Biochemist: The target is the plasmid stabilization system protein from Cyanophyceae: MEVQFSKRAVRFLKKQDAKTADRIRQKILQLQSMLEVEGVIPFNELDIKKLKGQWDGYFRLRIGQIRVIFTVVAGEIEVLLIYDIDVRGSVYE

The starting antibody Fv, numbered sequentially along each chain, is: VH: EVQLVESGGGLVKPGGSLKLSCAASGFTFDDYGSSWVRQSPEKRLEWVAEVWFNGSRKYYPDTLTGRFTISRDNAKNTLYLEMTSLRSEDTAMYYCASRGSSEYYWGQGTLVTVSA VL: DIVMTQSPSSLAVSVGEKVTMSCRSSQSFSSGNFLGNFLAWFQQKPGQSPKMLIYWASRRASGVPDRFTGSGSGTDFTLTISSVQAEDLAVYYCKQLKLGGTFGGGTKLEIK

This is the structural model for those sequences.
Amino acid sequence: MEVQFSKRAVRFLKKQDAKTADRIRQKILQLQSMLEVEGVIPFNELDIKKLKGQWDGYFRLRIGQIRVIFTVVAGEIEVLLIYDIDVRGSVYE
Amino acid sequence: EVQLVESGGGLVKPGGSLKLSCAASGFTFDDYGSSWVRQSPEKRLEWVAEVWFNGSRKYYPDTLTGRFTISRDNAKNTLYLEMTSLRSEDTAMYYCASRGSSEYYWGQGTLVTVSA
Amino acid sequence: DIVMTQSPSSLAVSVGEKVTMSCRSSQSFSSGNFLGNFLAWFQQKPGQSPKMLIYWASRRASGVPDRFTGSGSGTDFTLTISSVQAEDLAVYYCKQLKLGGTFGGGTKLEIK
């Protein structure tokens, strides 16, 4: 299984200090591992919420103040956006 | 209340085909992975097909590949198993199952008998 | 395919006794930094569908009594019933939760 990152998600990661970026990457690796092995999204184990409305088909992974917006298409994880809830004015929405 | 209700079992001759259905209710079906598990008269349990929560990946034992096809329709909360080229050793109770990370739900089963 | 081997194939005990049964997999499984051992234990009482008791080797499913304890890692796993009750009469199966994981052959528990 592959994890695809949008250009904005990559840019966000590059702006973080190494410890924060590692924390985010490790949670995404944990999501990838659990999904690949069991075929289900681990909503409770990884603090994941299913999004609704215009975000139907997307999920939000919470890491402290960080949010990772992703979807699962064709058996792969696509990370659309990563943001800090204290930073407003995201170019997505 | 969580329910999984299988249907479509019955008596079929060797070489025949059957399509099983499983109706899910009482939970958000498209959050759960799903599978078909059969139990032989000798009480052995064997998974026969598994599918991701969104249907995008499907898995079969090597011995059943090409004969059995799993599919799901999340809009109808229904799981399917198409079985072809049936043999006497396919005689079993066929269970529908759905799983999340901490839950594993089972139906009551539908009996498939393959006999000349 | 991963082979799951259970022992003993059957046993009989009195109410209140401690029961231990084992499950061995042909391959070890662990994934990344995730500590889960993807193994479950299922209980099937006569005339009923299976029911999950334990997932990820040692976590009790909702509503499962404390007397049921799962342990082990890698290839060797154990289900323990600390004080058997009459209602524990069942066949117990292990299964690797990995997609493609097989069920063990079962351990039949009888009450004297």

Structural biologist: Every structure and outcome here is a model's prediction about the interface, not a laboratory measurement.

Biochemist: The first trial puts leucine in place of heavy-chain Gly33 and aspartate in place of heavy-chain Ser56. What happens?

Structural biologist: Predicted affinity decreases sharply. Originally, Gly33 in CDR-H1 grazes target Gly39 and Val40, while Ser56 in CDR-H2 rests on target Ala74 and hydrogen-bonds to the Gly75 backbone. The variant has no reliable pose, so the starting design remains the reference, our running best.

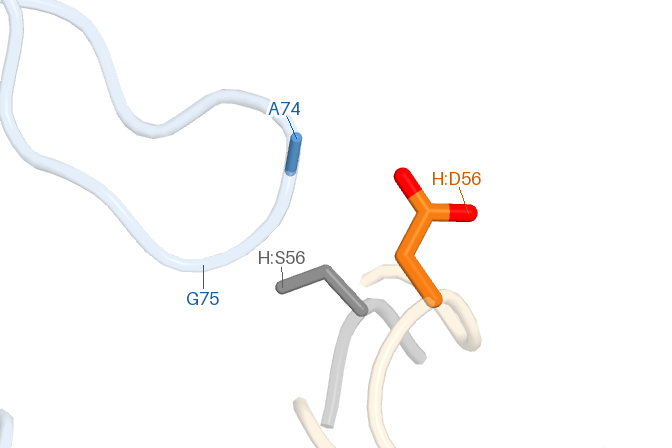
Aspartate in place of heavy-chain Ser56, overlaid near target Ala74 and Gly75, with the old side chain gray, the new orange and target residues blue. Here and below, any dashes link polar atoms that lie close in one sampled model; the discussion ignores those that don't recur across predictions.

Biochemist: What about valine in place of heavy-chain Gly100?

Structural biologist: It is far inferior by the score. This CDR-H3 glycine only brushes target Val40, and with valine the model cannot place the antibody confidently. The contacts don't explain why.

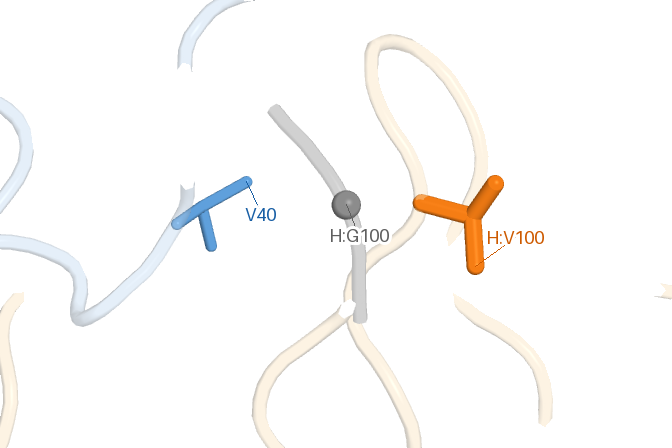
Valine in place of heavy-chain Gly100, near target Val40.

Biochemist: And leucine in place of heavy-chain Asp31, with tyrosine in place of light-chain Ser31?

Structural biologist: Predicted affinity increases, and this becomes the reference. Asp31 lay against target Phe43 and formed a salt bridge with Lys50. Leucine gives up the bridge but packs against both and reaches target Phe59, plausibly a better match for those aromatic rings. In CDR-L1, where serine had no steady contact, tyrosine lies against target Ser33, Glu36 and Val37 and hydrogen-bonds to Glu36. Either replacement could be responsible.

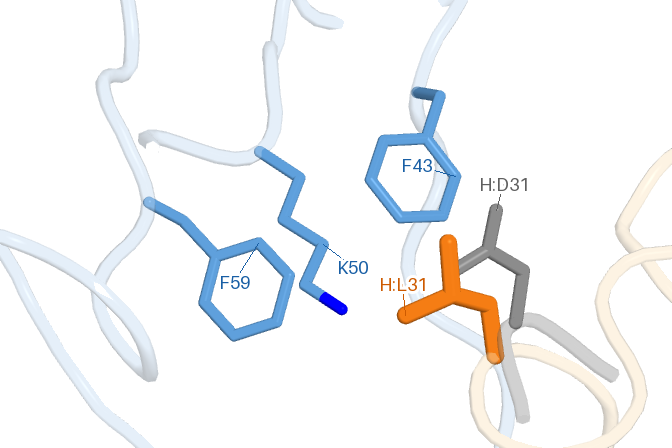
Leucine in place of heavy-chain Asp31, with target Phe43, Lys50 and Phe59.

Biochemist: Next comes aspartate in place of heavy-chain Leu31, with valine in place of heavy-chain Gly100.

Structural biologist: Predicted affinity decreases steeply. The leucine that covered target Phe43, Lys50 and Phe59 is gone, and no dependable pose emerges. This is the second trial's variant plus light-chain Tyr31, so that tyrosine does not rescue it.

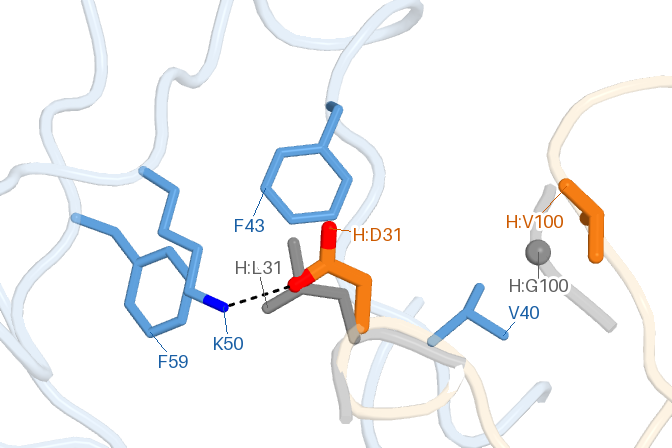
Aspartate in place of heavy-chain Leu31 and valine in place of Gly100, with target Val40, Phe43, Lys50 and Phe59.

Biochemist: Suppose the heavy chain takes leucine in place of Gly33 and valine in place of Gly100, and the light chain serine in place of Tyr31 and tyrosine in place of Phe38?

Structural biologist: That is superior by the score, and all four enter the reference. Heavy-chain Leu33 packs against target Gly39 and Val40, perhaps filling space glycine left empty, while Val100 still only skims Val40. Light-chain Tyr38 keeps phenylalanine's contacts with target Val37 and Glu38, and Ser31 surrenders the hydrogen bond to Glu36. Credit can't be divided, but the acceptability of Leu33 and Val100 evidently depends on the surrounding sequence.

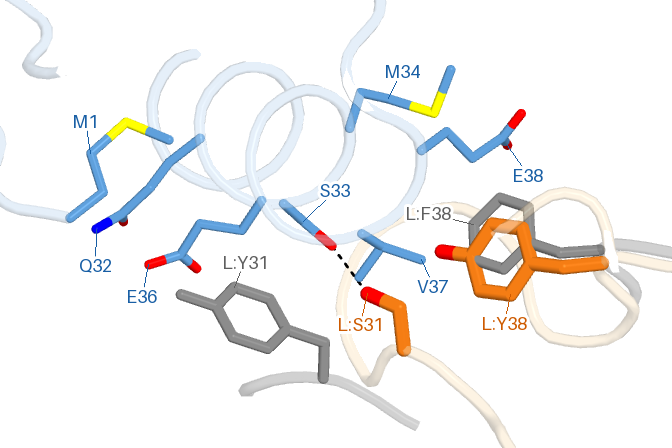
Tyrosine in place of light-chain Phe38 and serine in place of Tyr31, with target Ser33, Glu36, Val37 and Glu38.

Biochemist: How about aspartate in place of heavy-chain Phe53, proline in place of heavy-chain Ser101, phenylalanine in place of light-chain Leu35 and tryptophan in place of light-chain Tyr38?

Structural biologist: Predicted affinity decreases greatly, and the antibody docks differently. Phe53 sat on target Ile41, Phe59 and Val72, a hydrophobic patch unlikely to suit a charge; aspartate pairs with target Lys27 instead. Ser101 hydrogen-bonded to target Glu45, whereas proline lies by Asp22, Arg25 and Gln26. The light-chain residues abandon target Met34, Val37 and Glu38 for the area around Leu29.

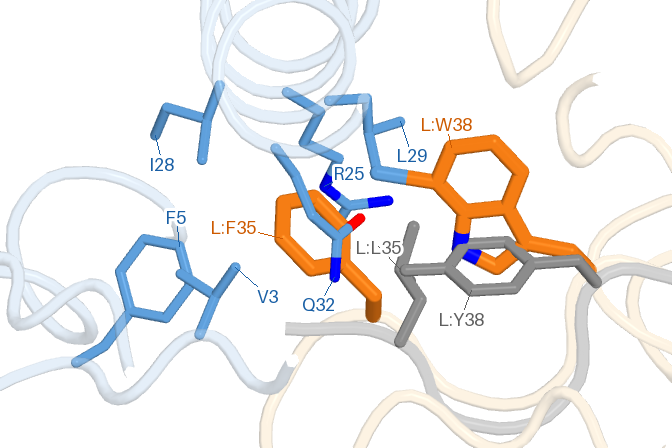
Phenylalanine in place of light-chain Leu35 and tryptophan in place of Tyr38, overlaid near target Phe5, Arg25, Ile28 and Leu29.

Biochemist: What if asparagine goes in place of both heavy-chain Ser101 and light-chain Tyr38?

Structural biologist: Predicted affinity is essentially unchanged, and the reference stays. Asn101 loses the hydrogen bond to target Glu45 and just grazes Phe43 and Asn44. Asn38 hardly reaches target Val37 and Glu38, where tyrosine packed. Neither original interaction seems indispensable.

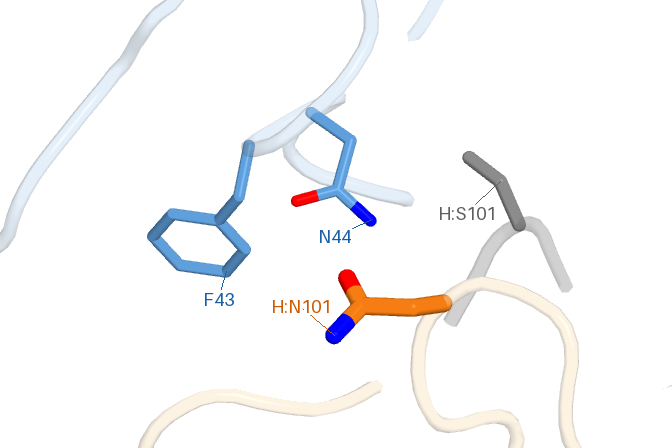
Asparagine in place of heavy-chain Ser101, overlaid near target Phe43 and Asn44.

Biochemist: And tryptophan in place of heavy-chain Ser101?

Structural biologist: By the score, it is much inferior. The ring packs against target Met34, Pro42 and Glu45, but serine's hydrogen bond disappears and light-chain Phe34 loses its contact with Met34. Since the asparagine variant tolerates losing that bond, I suspect the bulk disturbs neighboring packing.

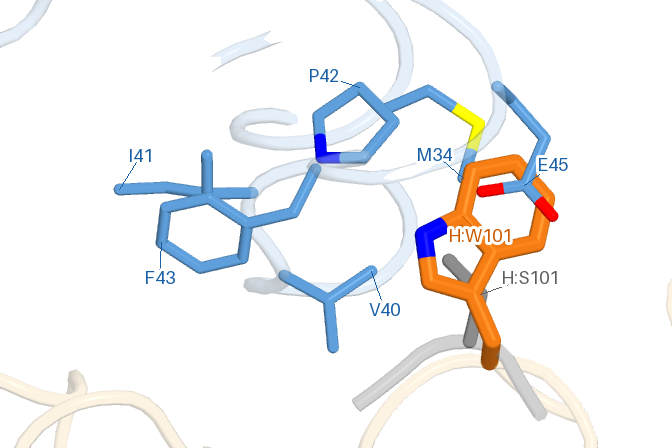
Tryptophan in place of heavy-chain Ser101, with target Met34, Pro42 and Glu45.

Biochemist: Now the heavy chain gets histidine in place of Arg99 and alanine in place of Ser101, and the light chain isoleucine in place of Ser31 and serine in place of Leu97.

Structural biologist: Predicted affinity decreases heavily, with no trustworthy pose. Arg99 formed a salt bridge with target Glu38 and leaned on Val40; histidine, shorter and mostly neutral, is a poor stand-in. Alanine cannot make serine's bond to target Glu45, and both light-chain residues had only marginal contacts. Losing arginine is a plausible cause, but it isn't isolated.

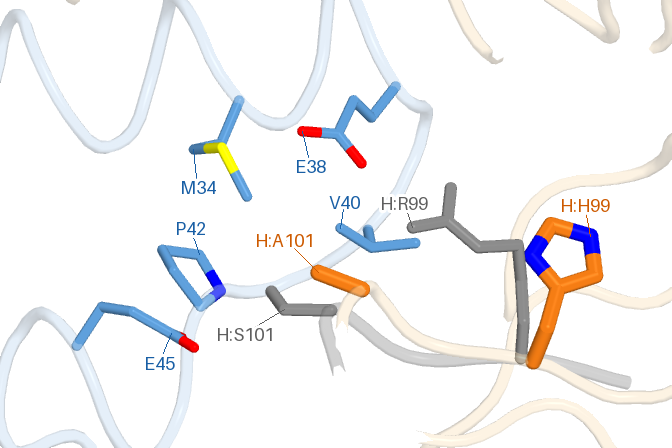
Histidine in place of heavy-chain Arg99 and alanine in place of Ser101, overlaid near target Glu38, Val40 and Glu45.

Biochemist: What comes of glutamate in place of heavy-chain Phe53, with tyrosine in place of light-chain Asn33?

Structural biologist: The variant is far inferior by the score, and its placement is uncertain. Burying a carboxylate against target Ile41, Phe59 and Val72 would probably be costly. Asn33 only brushed target Gln26 and Gln30, though a larger ring there could contribute too.

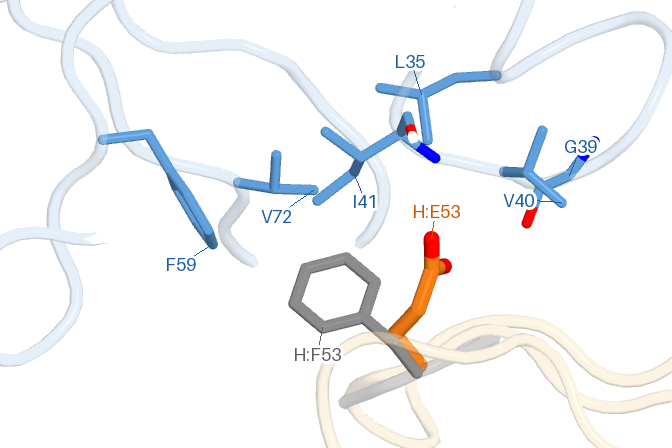
Glutamate in place of heavy-chain Phe53, overlaid near target Ile41, Phe59 and Val72.

Biochemist: And leucine in place of both heavy-chain Phe53 and light-chain Ser31?

Structural biologist: There is a large decrease in predicted affinity, and no convincing pose. Leucine is hydrophobic, so the patch around target Phe59 may also need phenylalanine's size and flat shape. The light-chain replacement, where serine skimmed target Ser33, clouds that inference.

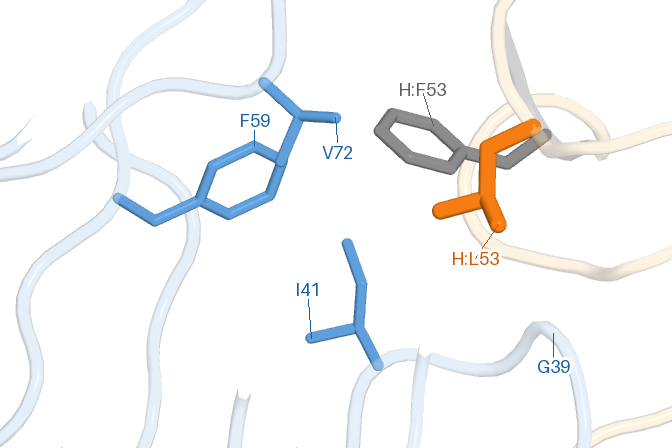
Leucine in place of heavy-chain Phe53, overlaid near target Ile41, Phe59 and Val72.

Biochemist: Consider tyrosine in place of both Asp30 and Phe53, lysine in place of Ser56 and serine in place of Arg99, all heavy-chain.

Structural biologist: Predicted affinity decreases drastically, and the model settles on no pose. Two salt bridges become impossible, from Asp30 to target Lys50 and from Arg99 to target Glu38. The replacements also bring a hydroxyl to the hydrophobic patch and a long, positive side chain beside target Ala74 and Gly75. Any of these might matter.

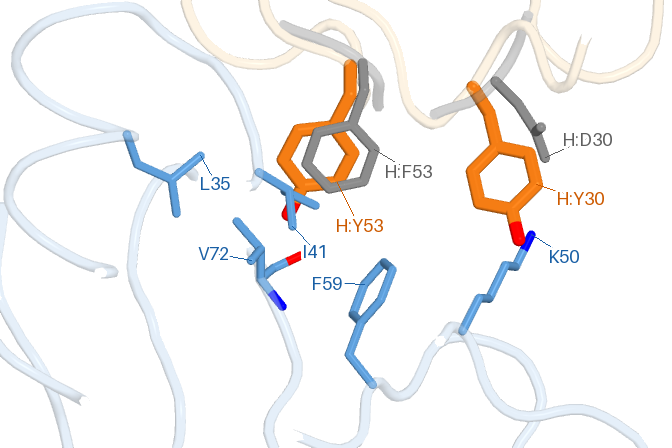
Tyrosine in place of heavy-chain Asp30 and Phe53, overlaid near target Ile41, Lys50, Phe59 and Val72.

Biochemist: What about aspartate in place of Asn54, lysine in place of Arg57 and tryptophan in place of Arg99 in the heavy chain, plus tryptophan in place of light-chain Phe34?

Structural biologist: It is greatly inferior by the score, without a credible pose. Asn54 and Arg57 hydrogen-bonded to the target backbone at Val72 and Gly75, respectively, and Phe34 nestled against target Gln30, Met34, Glu45 and Leu46. Even similar side chains may miss such geometry, and target Glu38 again loses its positive partner. The effects can't be separated.

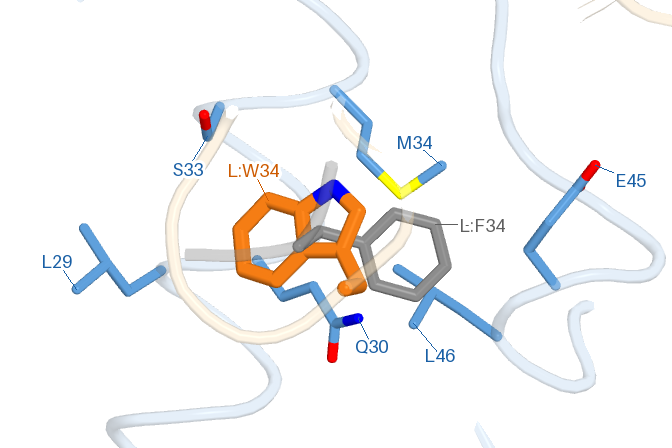
Tryptophan in place of light-chain Phe34, with target Gln30, Met34, Glu45 and Leu46.

Biochemist: And aspartate in place of heavy-chain Ser56, by itself?

Structural biologist: Predicted affinity increases, giving a new reference. Serine hydrogen-bonded to the backbone of target Gly75; aspartate bonds to the backbone of both Ala74 and Gly75 and packs against both. A short carboxylate is well suited to accepting bonds from a loop's exposed amides, which probably explains the gain. The first trial contained this same replacement, so context matters here too.

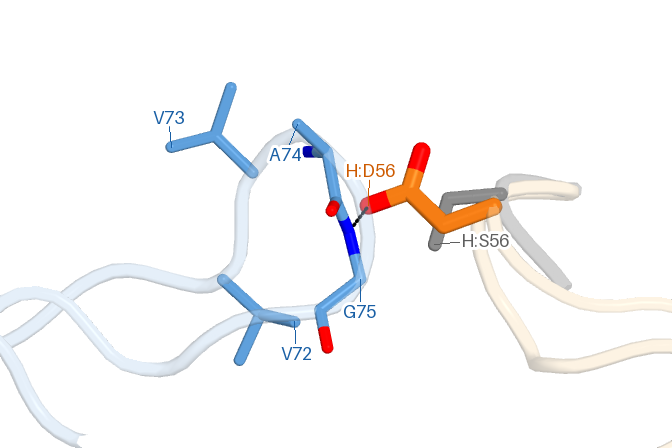
Aspartate in place of heavy-chain Ser56, with target Val72 through Gly75.

Biochemist: How does phenylalanine in place of heavy-chain Leu33 fare, with valine in place of light-chain Leu35?

Structural biologist: Far inferior by the score, and the pose shifts. Phe33 meets target Ser33, Met34 and Val37 rather than Gly39 and Val40, while Val35 no longer packs against target Glu45. Heavy-chain Trp52 loses target Leu35, and Phe53 loses Phe59. The ring may be too large for leucine's niche.

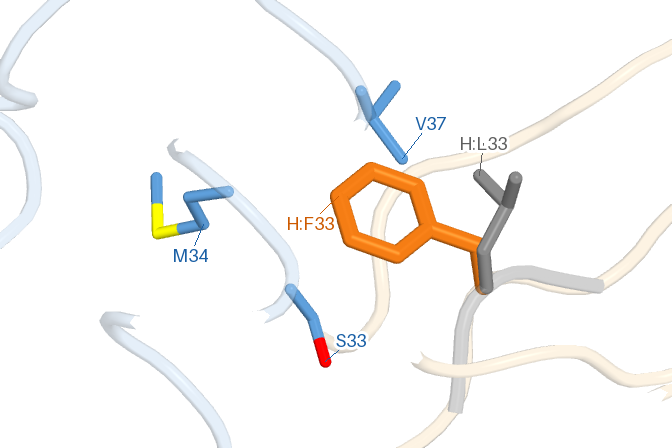
Phenylalanine in place of heavy-chain Leu33, overlaid near target Ser33, Met34 and Val37.

Biochemist: And tryptophan in place of heavy-chain Asp56?

Structural biologist: Predicted affinity decreases sharply. Tryptophan rests on target Ala74 but makes neither backbone hydrogen bond, and heavy-chain Phe53 loses target Phe59. This loop seems to reward a compact polar partner over added surface.

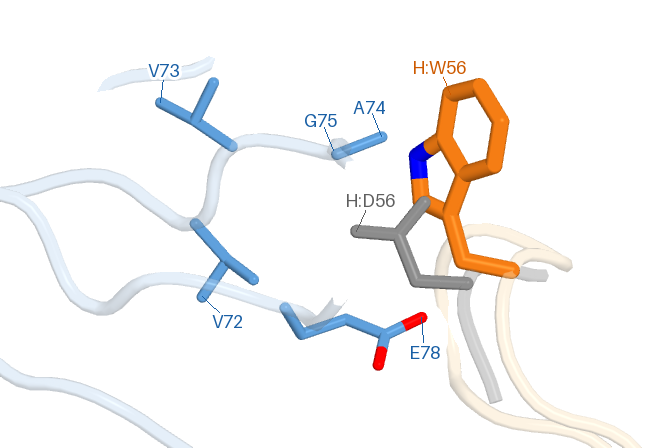
Tryptophan in place of heavy-chain Asp56, with target Ala74 and Gly75.

Biochemist: What of glutamine in place of heavy-chain Leu33, with proline in place of light-chain Leu99?

Structural biologist: That is inferior by the score. Glutamine only grazes target Gly39 and Val40. Leu99, in CDR-L3, packed against target Val37, Glu38 and Gly39 and made a backbone-to-backbone hydrogen bond with Val37. Proline, which has no amide hydrogen, keeps only the Val37 packing. Heavy-chain Trp52 and Phe53 gain contacts with target Gly39, apparently too little to compensate.

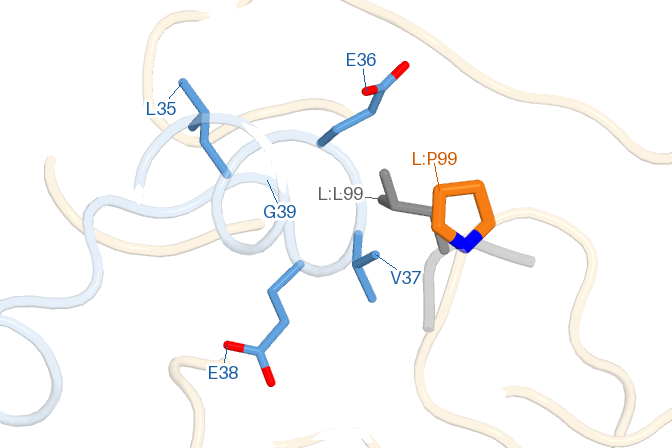
Proline in place of light-chain Leu99, with target Val37, Glu38 and Gly39.

Biochemist: Take tyrosine in place of Leu33, leucine in place of Phe53 and threonine in place of Asp56 in the heavy chain, with arginine in place of light-chain Leu99.

Structural biologist: Predicted affinity decreases greatly, in a different pose. Tyr33 moves onto target Met34, Val37 and Glu38, Leu53 leaves the hydrophobic patch for target Gln30, and Thr56 has no lasting contact. Light-chain Arg99 keeps the backbone bond to target Val37 and forms a salt bridge with Glu38, which seemingly cannot offset the lost heavy-chain contacts.

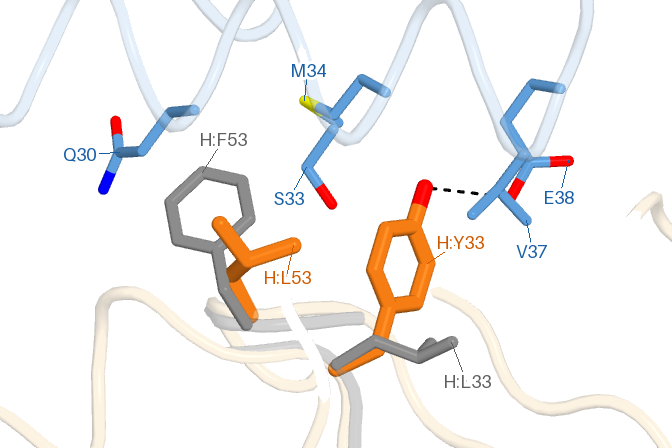
Tyrosine in place of heavy-chain Leu33 and leucine in place of Phe53, overlaid near target Gln30, Met34, Val37 and Glu38.

Biochemist: Which design is best overall?

Structural biologist: The one carrying heavy-chain Leu31, Leu33, Asp56 and Val100 with light-chain Tyr38. It is far superior to the start by the score, and its interface is confidently predicted: VH: EVQLVESGGGLVKPGGSLKLSCAASGFTFDLYLSSWVRQSPEKRLEWVAEVWFNGDRKYYPDTLTGRFTISRDNAKNTLYLEMTSLRSEDTAMYYCASRVSSEYYWGQGTLVTVSA VL: DIVMTQSPSSLAVSVGEKVTMSCRSSQSFSSGNFLGNYLAWFQQKPGQSPKMLIYWASRRASGVPDRFTGSGSGTDFTLTISSVQAEDLAVYYCKQLKLGGTFGGGTKLEIK

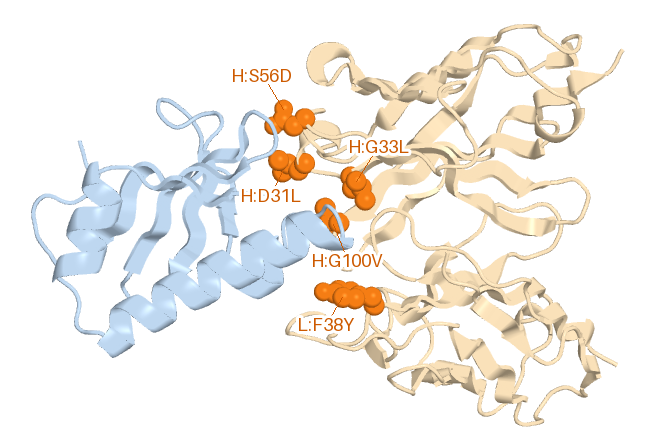
The whole final complex, with the target pale blue, the binder pale orange and side chains that differ from the start as orange spheres.

Biochemist: So what does this target want from a binder?

Structural biologist: The predictions favor hydrophobic cover from the heavy chain: Leu31 on target Phe43 and Phe59, Leu33 on Gly39 and Val40, Trp52 on Leu35, and Phe53 on Ile41, Phe59 and Val72. They favor polar partners for the target backbone from Val72 to Gly75, namely heavy-chain Asn54, Asp56 and Arg57, with Asp56 the only gain shown in isolation. Heavy-chain Asp30 and Arg99 supply opposite charges to target Lys50 and Glu38. Light-chain Phe34 and Trp56 cover target Met34, while Leu99 holds Val37.

They disfavor tryptophan at heavy-chain 56 or 101. On less direct evidence from combined replacements, they also disfavor aromatic rings at heavy-chain 33, proline at light-chain 99, and giving up heavy-chain Phe53 or Arg99. Heavy-chain Val100 is accepted only in some sequences, so each replacement needs judging alongside the others.